# Substitutions in a minibinder against a Lactococcus helix-turn-helix regulator

The target is a helix-turn-helix transcriptional regulator from Lactococcus, or possibly one domain of it.

Target sequence: MLKDRLKTLRHEKRLTQKEVADKLGTSYQTYQQWERGVRTPKIASLNQLAEIFNVSTDYLAGRDDSLDELFNIIRENNPTGEDKQALIQLIDSYFKNRE

Starting binder: SLSRRERAERLRRRLVAVFYEGRRRGLSESEIVRAIREEAARLGVPNIPEILARAVVRVGRGLSPEEFEEYMAMVAKDDVRDAEYDEAQRAALQ

Co-folded model of the target and the binder:
């Protein structure tokens, strides 16, 4: 989620919420609301945040997709064609039997 | 009950200990991440995102013990504040 990425990147840069807000030229309250997920920054603010944190805008605006971790695990193991077929069967069986 | 500052100091101390104990035992990054999230939950901070916990482990590997203590003081302060915000939001919805 965007809010979690903002908090994480800010901590990695060792910045306070006020310091980030100051860099953006926005109020502390506005930045805090973004980090809490109460409000979503507009594209112009996302671009500025990406520059401040030295990441792509796509990374910041990336989907909160619970499947991303699964895809990363699969990809990192360099699956063969056989591995992929076995995974397909396991996933299909799981969903057919979970009830 | 503990003040916000006392909660943050306890969280800082315990998460630093979990990190170094995990390193001493040769635990993987994922194992240390899980241990950090579990300990934080036990201390009343149940919603530390996995991405944040991974960043803590990655940053800790590159810092001296003194630097990591300072980093973790900031992290724990933010996490306790956010946990208290979540607690207050739940109470307001009763």
């Amino acid at each position: 989620m965007l809010k979690d990425r903002l908090k994480t990147l800010r901590h990695e840069k060792r910045l306070t919420q006020k310091e980030v807000a100051d860099k953006l030229g926005t109020s502390y309250q506005t930045y805090q609301q973004w980090e809490r997920g109460v409000r979503t920054p507009k594209i112009a603010s996302l671009n500025q945040l990406a520059e401040i944190f030295n990441v792509s805008t796509d990374y910041l605006a990336g989907r909160d997709d619970s499947l991303d971790e699964l895809f990363n695990i699969i990809r990192e193991n360099n699956p063969t064609g056989e591995d992929k077929q076995a995974l397909i069967q396991l996933i299909d069986s799981y969903f057919k039997n979970r009830e | 009950s503990l003040s916000r500052r006392e909660r943050a100091e306890r969280l800082r101390r315990r998460l630093v200990a979990v990190f170094y104990e995990g390193r001493r035992r040769g635990l993987s990054e994922s194992e240390i991440v899980r241990a950090i999230r579990e300990e934080a939950a036990r201390l009343g901070v149940p919603n530390i995102p996995e991405i944040l916990a991974r960043a803590v482990v990655r940053v800790g590997r590159g810092l001296s013990p003194e630097e990591f203590e300072e980093y973790m003081a900031m992290v724990a302060k933010d996490d306790v504040r956010d946990a208290e915000y979540d607690e207050a939001q739940r109470a307001a919805l009763q």

All structures and binding outcomes here are computed predictions, and none comes from an experiment.

## p.Leu63Gly

This substitution is predicted to diminish binding. In the starting binder, our first baseline, Leu63 sits in a loop and rests against the target's Arg14. Glycine removes the side chain and loosens the backbone, either of which could explain why the mutant cannot be placed reliably on the target.

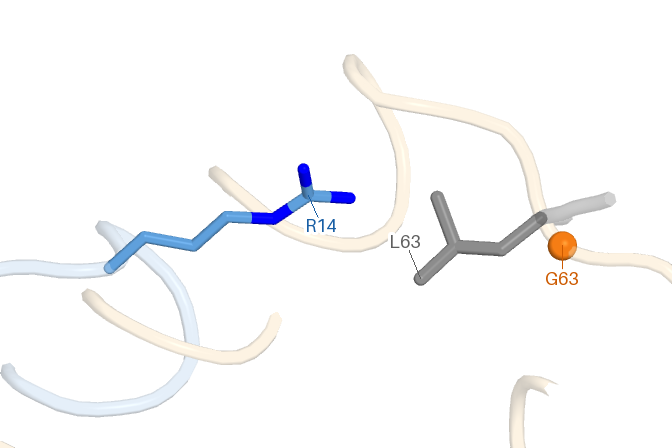
p.Leu63Gly overlaid on the baseline pose near target Arg14, with the old side chain gray, the new residue orange and the target's residues blue. In every panel, a dashed line is a polar contact in that particular model; the discussion ignores those that don't recur across predictions.

## p.Asp79Trp

Predicted affinity increases greatly. Asp79, in the binder's helix 4, forms a salt bridge with target Lys7, whereas tryptophan hydrogen-bonds to target His11. The gain comes even though the binder's Asp78 loses its own hydrogen bond to His11 and moves near the like-charged target Glu35.

A large ring with a hydrogen-bond donor seems to serve better here than another acid beside the binder's Asp78 and Asp82. The mutant becomes the baseline.

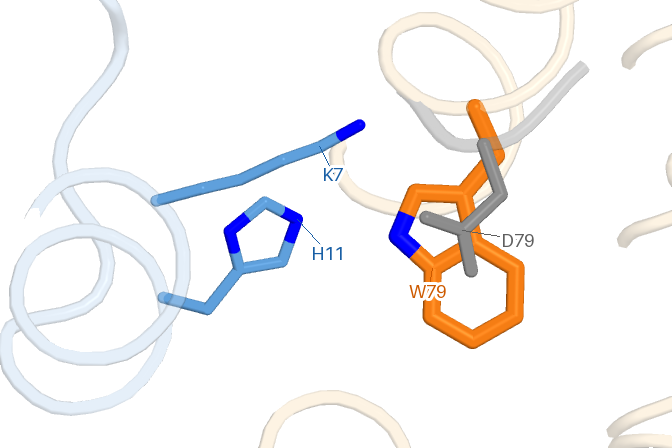
p.Asp79Trp with target Lys7 and His11.

## p.Met74Phe

The calculation strongly disfavors this mutant. Met74, in helix 4, touches target Arg14, and phenylalanine extends the contact to target Leu15. In helix 3, however, the binder's Leu52, Ala55 and Val59 come away from target His11, Glu12 and Arg14, respectively, while Ile51 and Leu52 meet target Asp4. In this sequence, accommodating the ring may cost more than it returns, and the baseline keeps Met74.

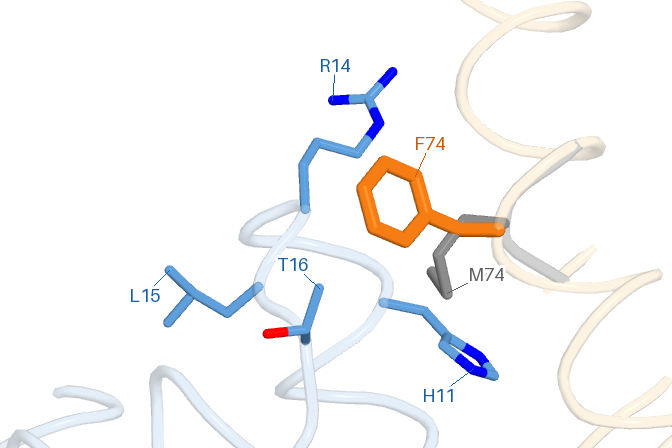
p.Met74Phe with target His11, Arg14, Leu15 and Thr16, the old binder superimposed on the new pose.

## p.Tyr71Phe

Predicted affinity decreases sharply. Tyr71, in the binder's helix 4, lies against target His11 and Arg14 and hydrogen-bonds to the His11 backbone. Phenylalanine keeps the ring but lacks the hydroxyl, and no dependable binding arrangement emerges. The hydroxyl probably fixes the ring in place through that backbone bond.

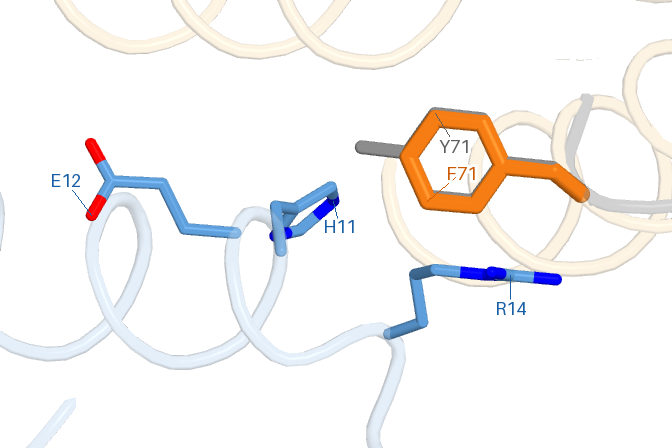
p.Tyr71Phe overlaid on the baseline pose near target His11, Glu12 and Arg14.

## p.Leu63Glu

The mutant is disfavored by the calculation. Glutamate replaces the leucine's nonpolar contact with a salt bridge to target Arg14. Meanwhile, the binder's Leu52 leaves target Lys7 and His11 for Asp4, and its Ala55 loses target Glu12. An exposed salt bridge competes with water and may not repay the lost packing, so Leu63 stays.

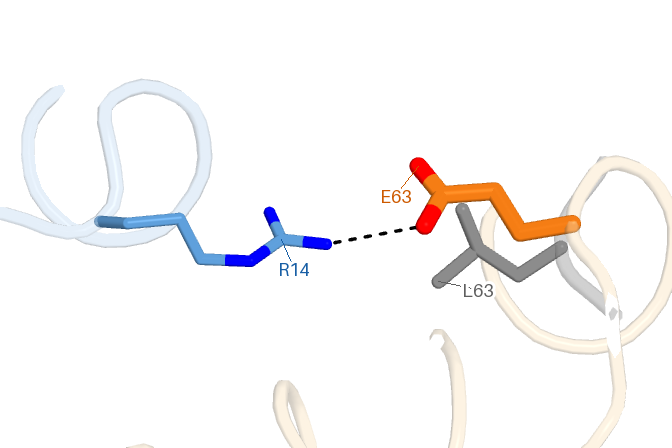
p.Leu63Glu with target Arg14, the old binder superimposed on the new pose.

## p.Tyr71Leu

Leucine at binder position 71 is predicted to diminish binding severely. It offers neither tyrosine's flat ring against target His11 and Arg14 nor its hydrogen bond to the His11 backbone, and the modelled complex is uncertain. As with phenylalanine, hydrophobicity alone appears insufficient.

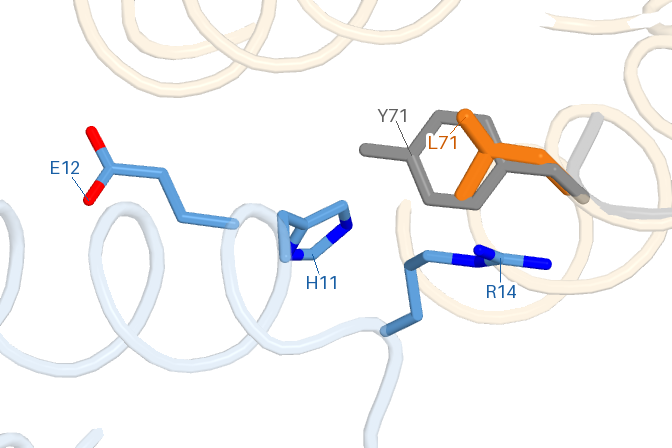
p.Tyr71Leu overlaid on the baseline pose near target His11, Glu12 and Arg14.

## p.Ile51Met

This substitution is predicted to boost binding. Ile51, in the binder's helix 3, only grazes target Thr8 and Tyr59, while methionine settles against Thr8. Other binder residues gain as well: Val56 meets target His11, Asp78 forms a salt bridge with target Lys7, and Arg81 reaches target Gln17.

The longer, more flexible side chain plausibly spans a gap that branched isoleucine cannot. Met51 joins Trp79 in the baseline.

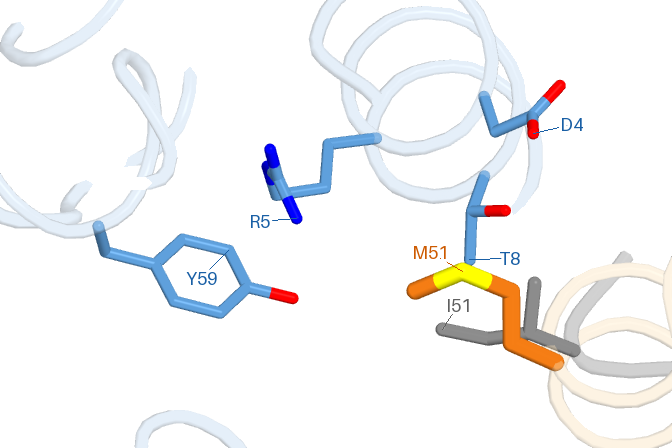
p.Ile51Met with target Asp4, Arg5, Thr8 and Tyr59.

## p.Leu63Val

With valine in the binder's loop, predicted affinity decreases. The shorter side chain hardly reaches target Arg14. The binder also loses the contacts of Val56 with target His11 and of Val59 with target Glu12, along with the salt bridge from Asp78 to target Lys7. Together with the glycine and glutamate mutants, this suggests that position 63 needs both leucine's length and its nonpolar surface.

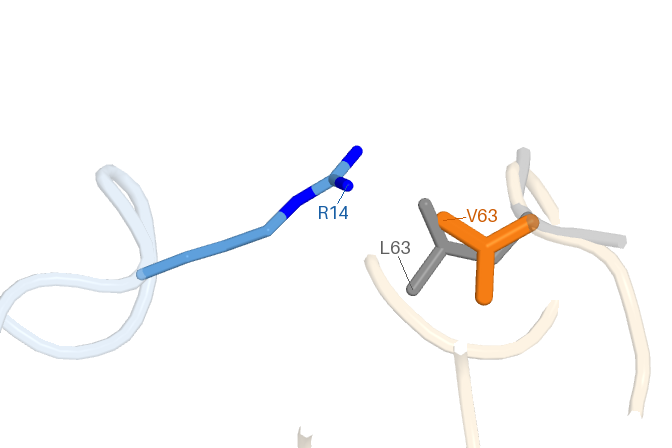
p.Leu63Val with target Arg14.

## p.Val59Leu

The calculation weighs heavily against this substitution. Val59, in the binder's helix 3, nestles against target Glu12 and Arg14. Leucine may crowd that space, but the mutant has no trustworthy placement from which to confirm a clash. The baseline is unchanged.

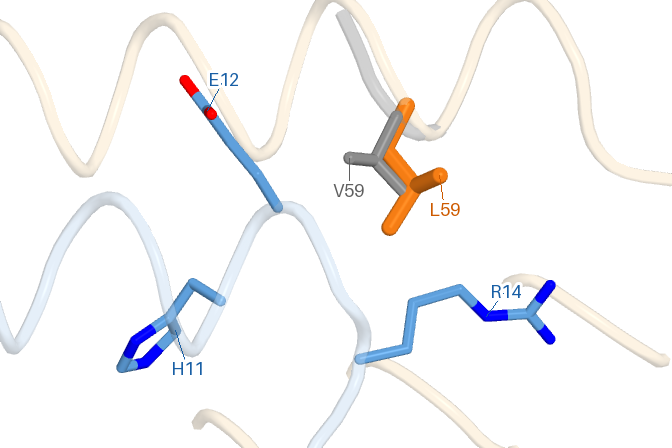
p.Val59Leu overlaid on the baseline pose near target His11, Glu12 and Arg14.

## p.Tyr85Ser

A large drop in affinity is predicted. Tyr85, near the end of the binder's helix 4, leans on target Arg36, and with serine the calculation finds no convincing complex. Aromatic rings pair well with arginine's flat, charged head. Serine retains a hydroxyl but is probably too small to secure this end of the helix.

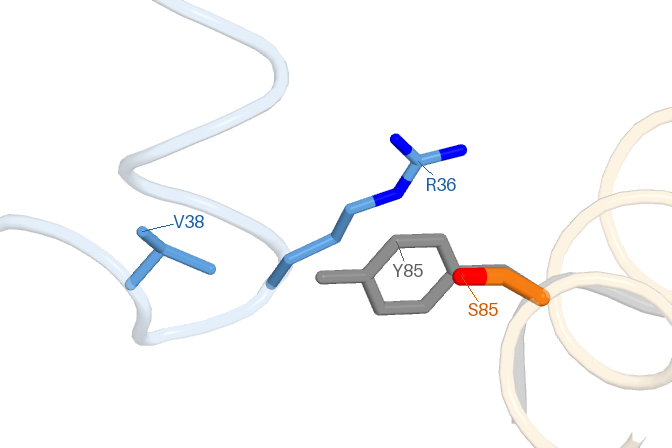
p.Tyr85Ser overlaid on the baseline pose near target Arg36 and Val38.

## p.Met74Phe in the Met51 background

Here the substitution is favored by the calculation. Met74 touches target Arg14 and Thr16, and phenylalanine keeps these contacts while adding His11 and Leu15. The binder's Pro49 and Met51 pick up target Asp4 and Arg5, respectively, and its Asp78 regains the hydrogen bond to His11, although its Val56 and Val59 lose contact.

The only sequence difference from the earlier Phe74 mutant is Met51, which may steady helix 3 enough for the ring to pay off. A substitution's effect can thus depend on a residue in another helix. Phe74 is carried into the baseline.

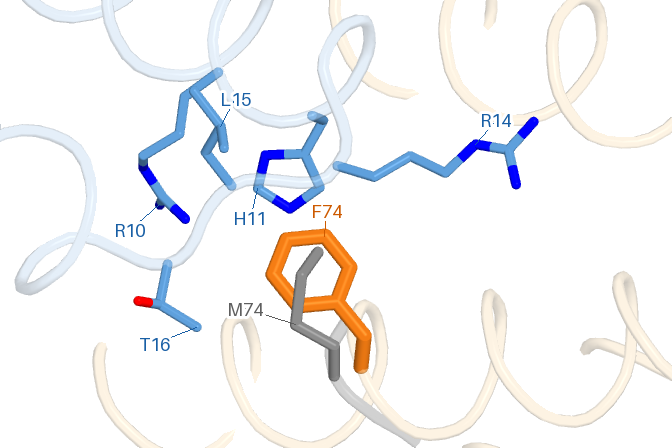
p.Met74Phe with target Arg10, His11, Arg14, Leu15 and Thr16.

## p.Val56Ala

Predicted affinity decreases markedly. Val56, in the binder's helix 3, only brushes target His11, and alanine makes no consistent contact. So small a direct loss does not explain the result. The binder's Met51, Leu52 and Ala55 also separate from target Thr8, His11 and Glu12, respectively, suggesting that valine helps position the helix. It is retained.

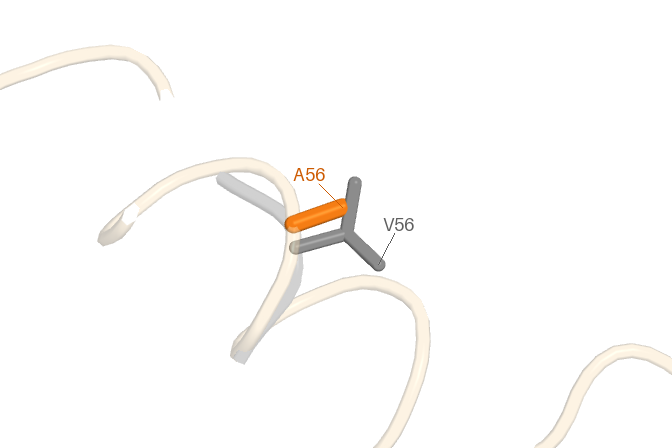
p.Val56Ala with the old binder superimposed on the new pose and no target residue near enough to draw.

## p.Val75Pro

Proline is predicted to diminish binding greatly. The binder's Val75 sits against target His11, and the mutant yields no reliable bound structure. Proline lacks the backbone NH that a helix uses for hydrogen bonding, so it likely distorts helix 4, which carries much of the interface.

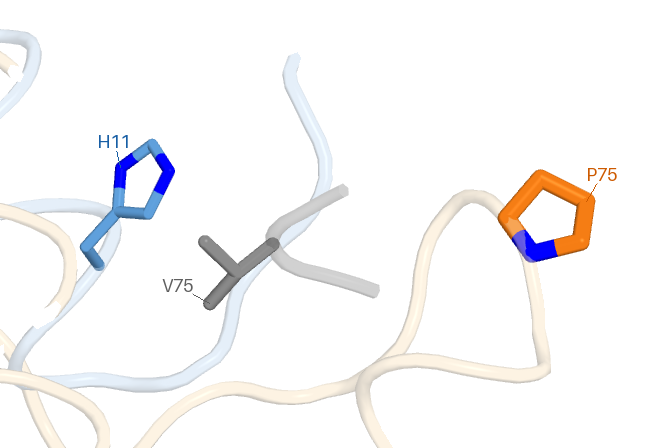
p.Val75Pro overlaid on the baseline pose near target His11.

## p.Leu52Gln

This mutant is strongly disfavored by the calculation. Leu52, in the binder's helix 3, contacts target Lys7 and His11. Glutamine keeps Lys7 and hydrogen-bonds to target Asp4 but gives up His11. The binder's Met51, Ala55 and Leu63 also lose target Thr8, Glu12 and Arg14, respectively. The new polar bond appears to be poor compensation for this spread of lost packing.

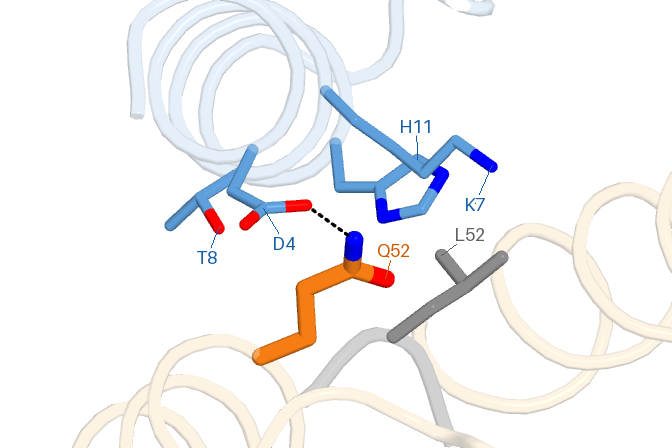
p.Leu52Gln with target Asp4, Lys7, Thr8 and His11.

## p.Phe74Arg

Predicted affinity decreases with arginine. The binder's Phe74 covers target His11, Arg14, Leu15 and Thr16, and arginine trades that coverage for a hydrogen bond to the Arg14 backbone. The binder's Val59 recovers its contacts, but its Asp78 loses the hydrogen bond to His11 and its Arg81 leaves target Gln17. A broad nonpolar face seems to suit this already basic patch better than a positive charge, and Phe74 remains.

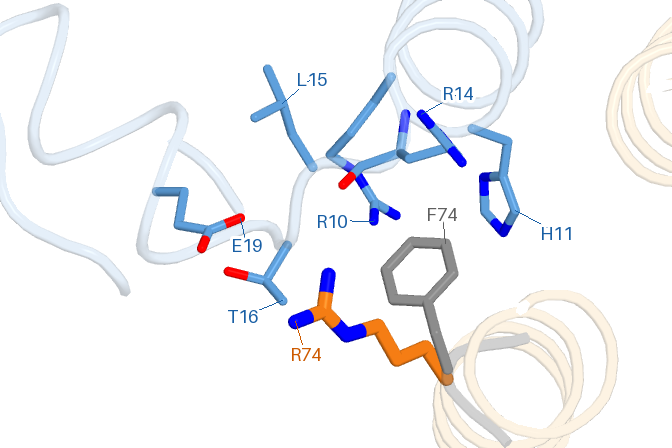
p.Phe74Arg with target Arg10, His11, Arg14, Leu15, Thr16 and Glu19.

## p.Tyr71Glu

Glutamate is predicted to diminish binding substantially. In this baseline, the binder's Tyr71 still hydrogen-bonds to the backbone of target His11 and lies against Arg14. An acid could in principle pair with that arginine, yet the mutant's position on the target is unresolved. All the replacements tried here lack a hydroxyl-bearing ring, which is likely what the site needs.

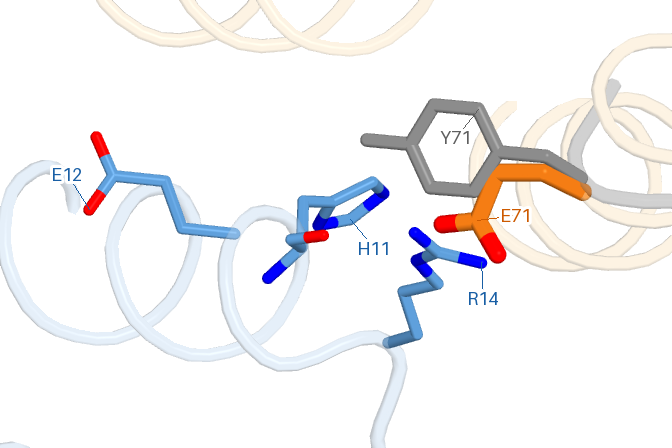
p.Tyr71Glu overlaid on the baseline pose near target His11, Glu12 and Arg14.

## The final design

The best design combines p.Ile51Met, p.Met74Phe and p.Asp79Trp. Its predicted binding is far stronger than that of the starting binder, and its interface is modelled with confidence.

Final binder: SLSRRERAERLRRRLVAVFYEGRRRGLSESEIVRAIREEAARLGVPNIPEMLARAVVRVGRGLSPEEFEEYMAFVAKDWVRDAEYDEAQRAALQ

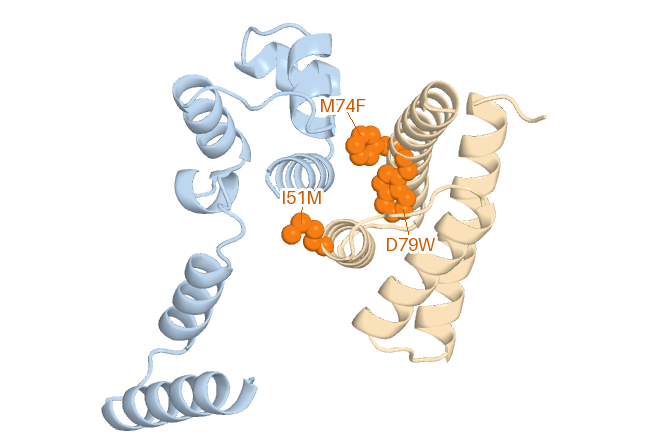
The whole final complex, with the target pale blue, the binder pale orange and side chains that differ from the start as orange spheres.

## What this target wants from a binder

The predictions favor a binder that surrounds target His11 and Arg14. In the binder's helix 4, that means tyrosine at 71 for the backbone hydrogen bond, valine at 75, and tryptophan at 79 to hydrogen-bond with His11. Phenylalanine at 74 extends the contact to target Leu15 and Thr16, but is favored only with Met51 present. Farther along, the calculation prefers tyrosine to serine at 85, against target Arg36. The binder's Asp78 pairs with target Lys7 and Arg10, and its Asp82 with Lys7, though neither position is tested.

In helix 3 and the following loop, the predictions favor nonpolar side chains of the right size: methionine at 51 against target Asp4, Arg5 and Thr8, leucine at 52 against Lys7 and His11, valine at 56 and 59, and leucine at 63 against Arg14.

The changes to avoid, according to the calculation, are replacing Tyr71, shortening the side chain at 56, 63 or 85, enlarging it at 59, and putting proline at 75. At binder positions 52, 63 and 74, trading nonpolar packing for a hydrogen bond or salt bridge also lowers predicted affinity.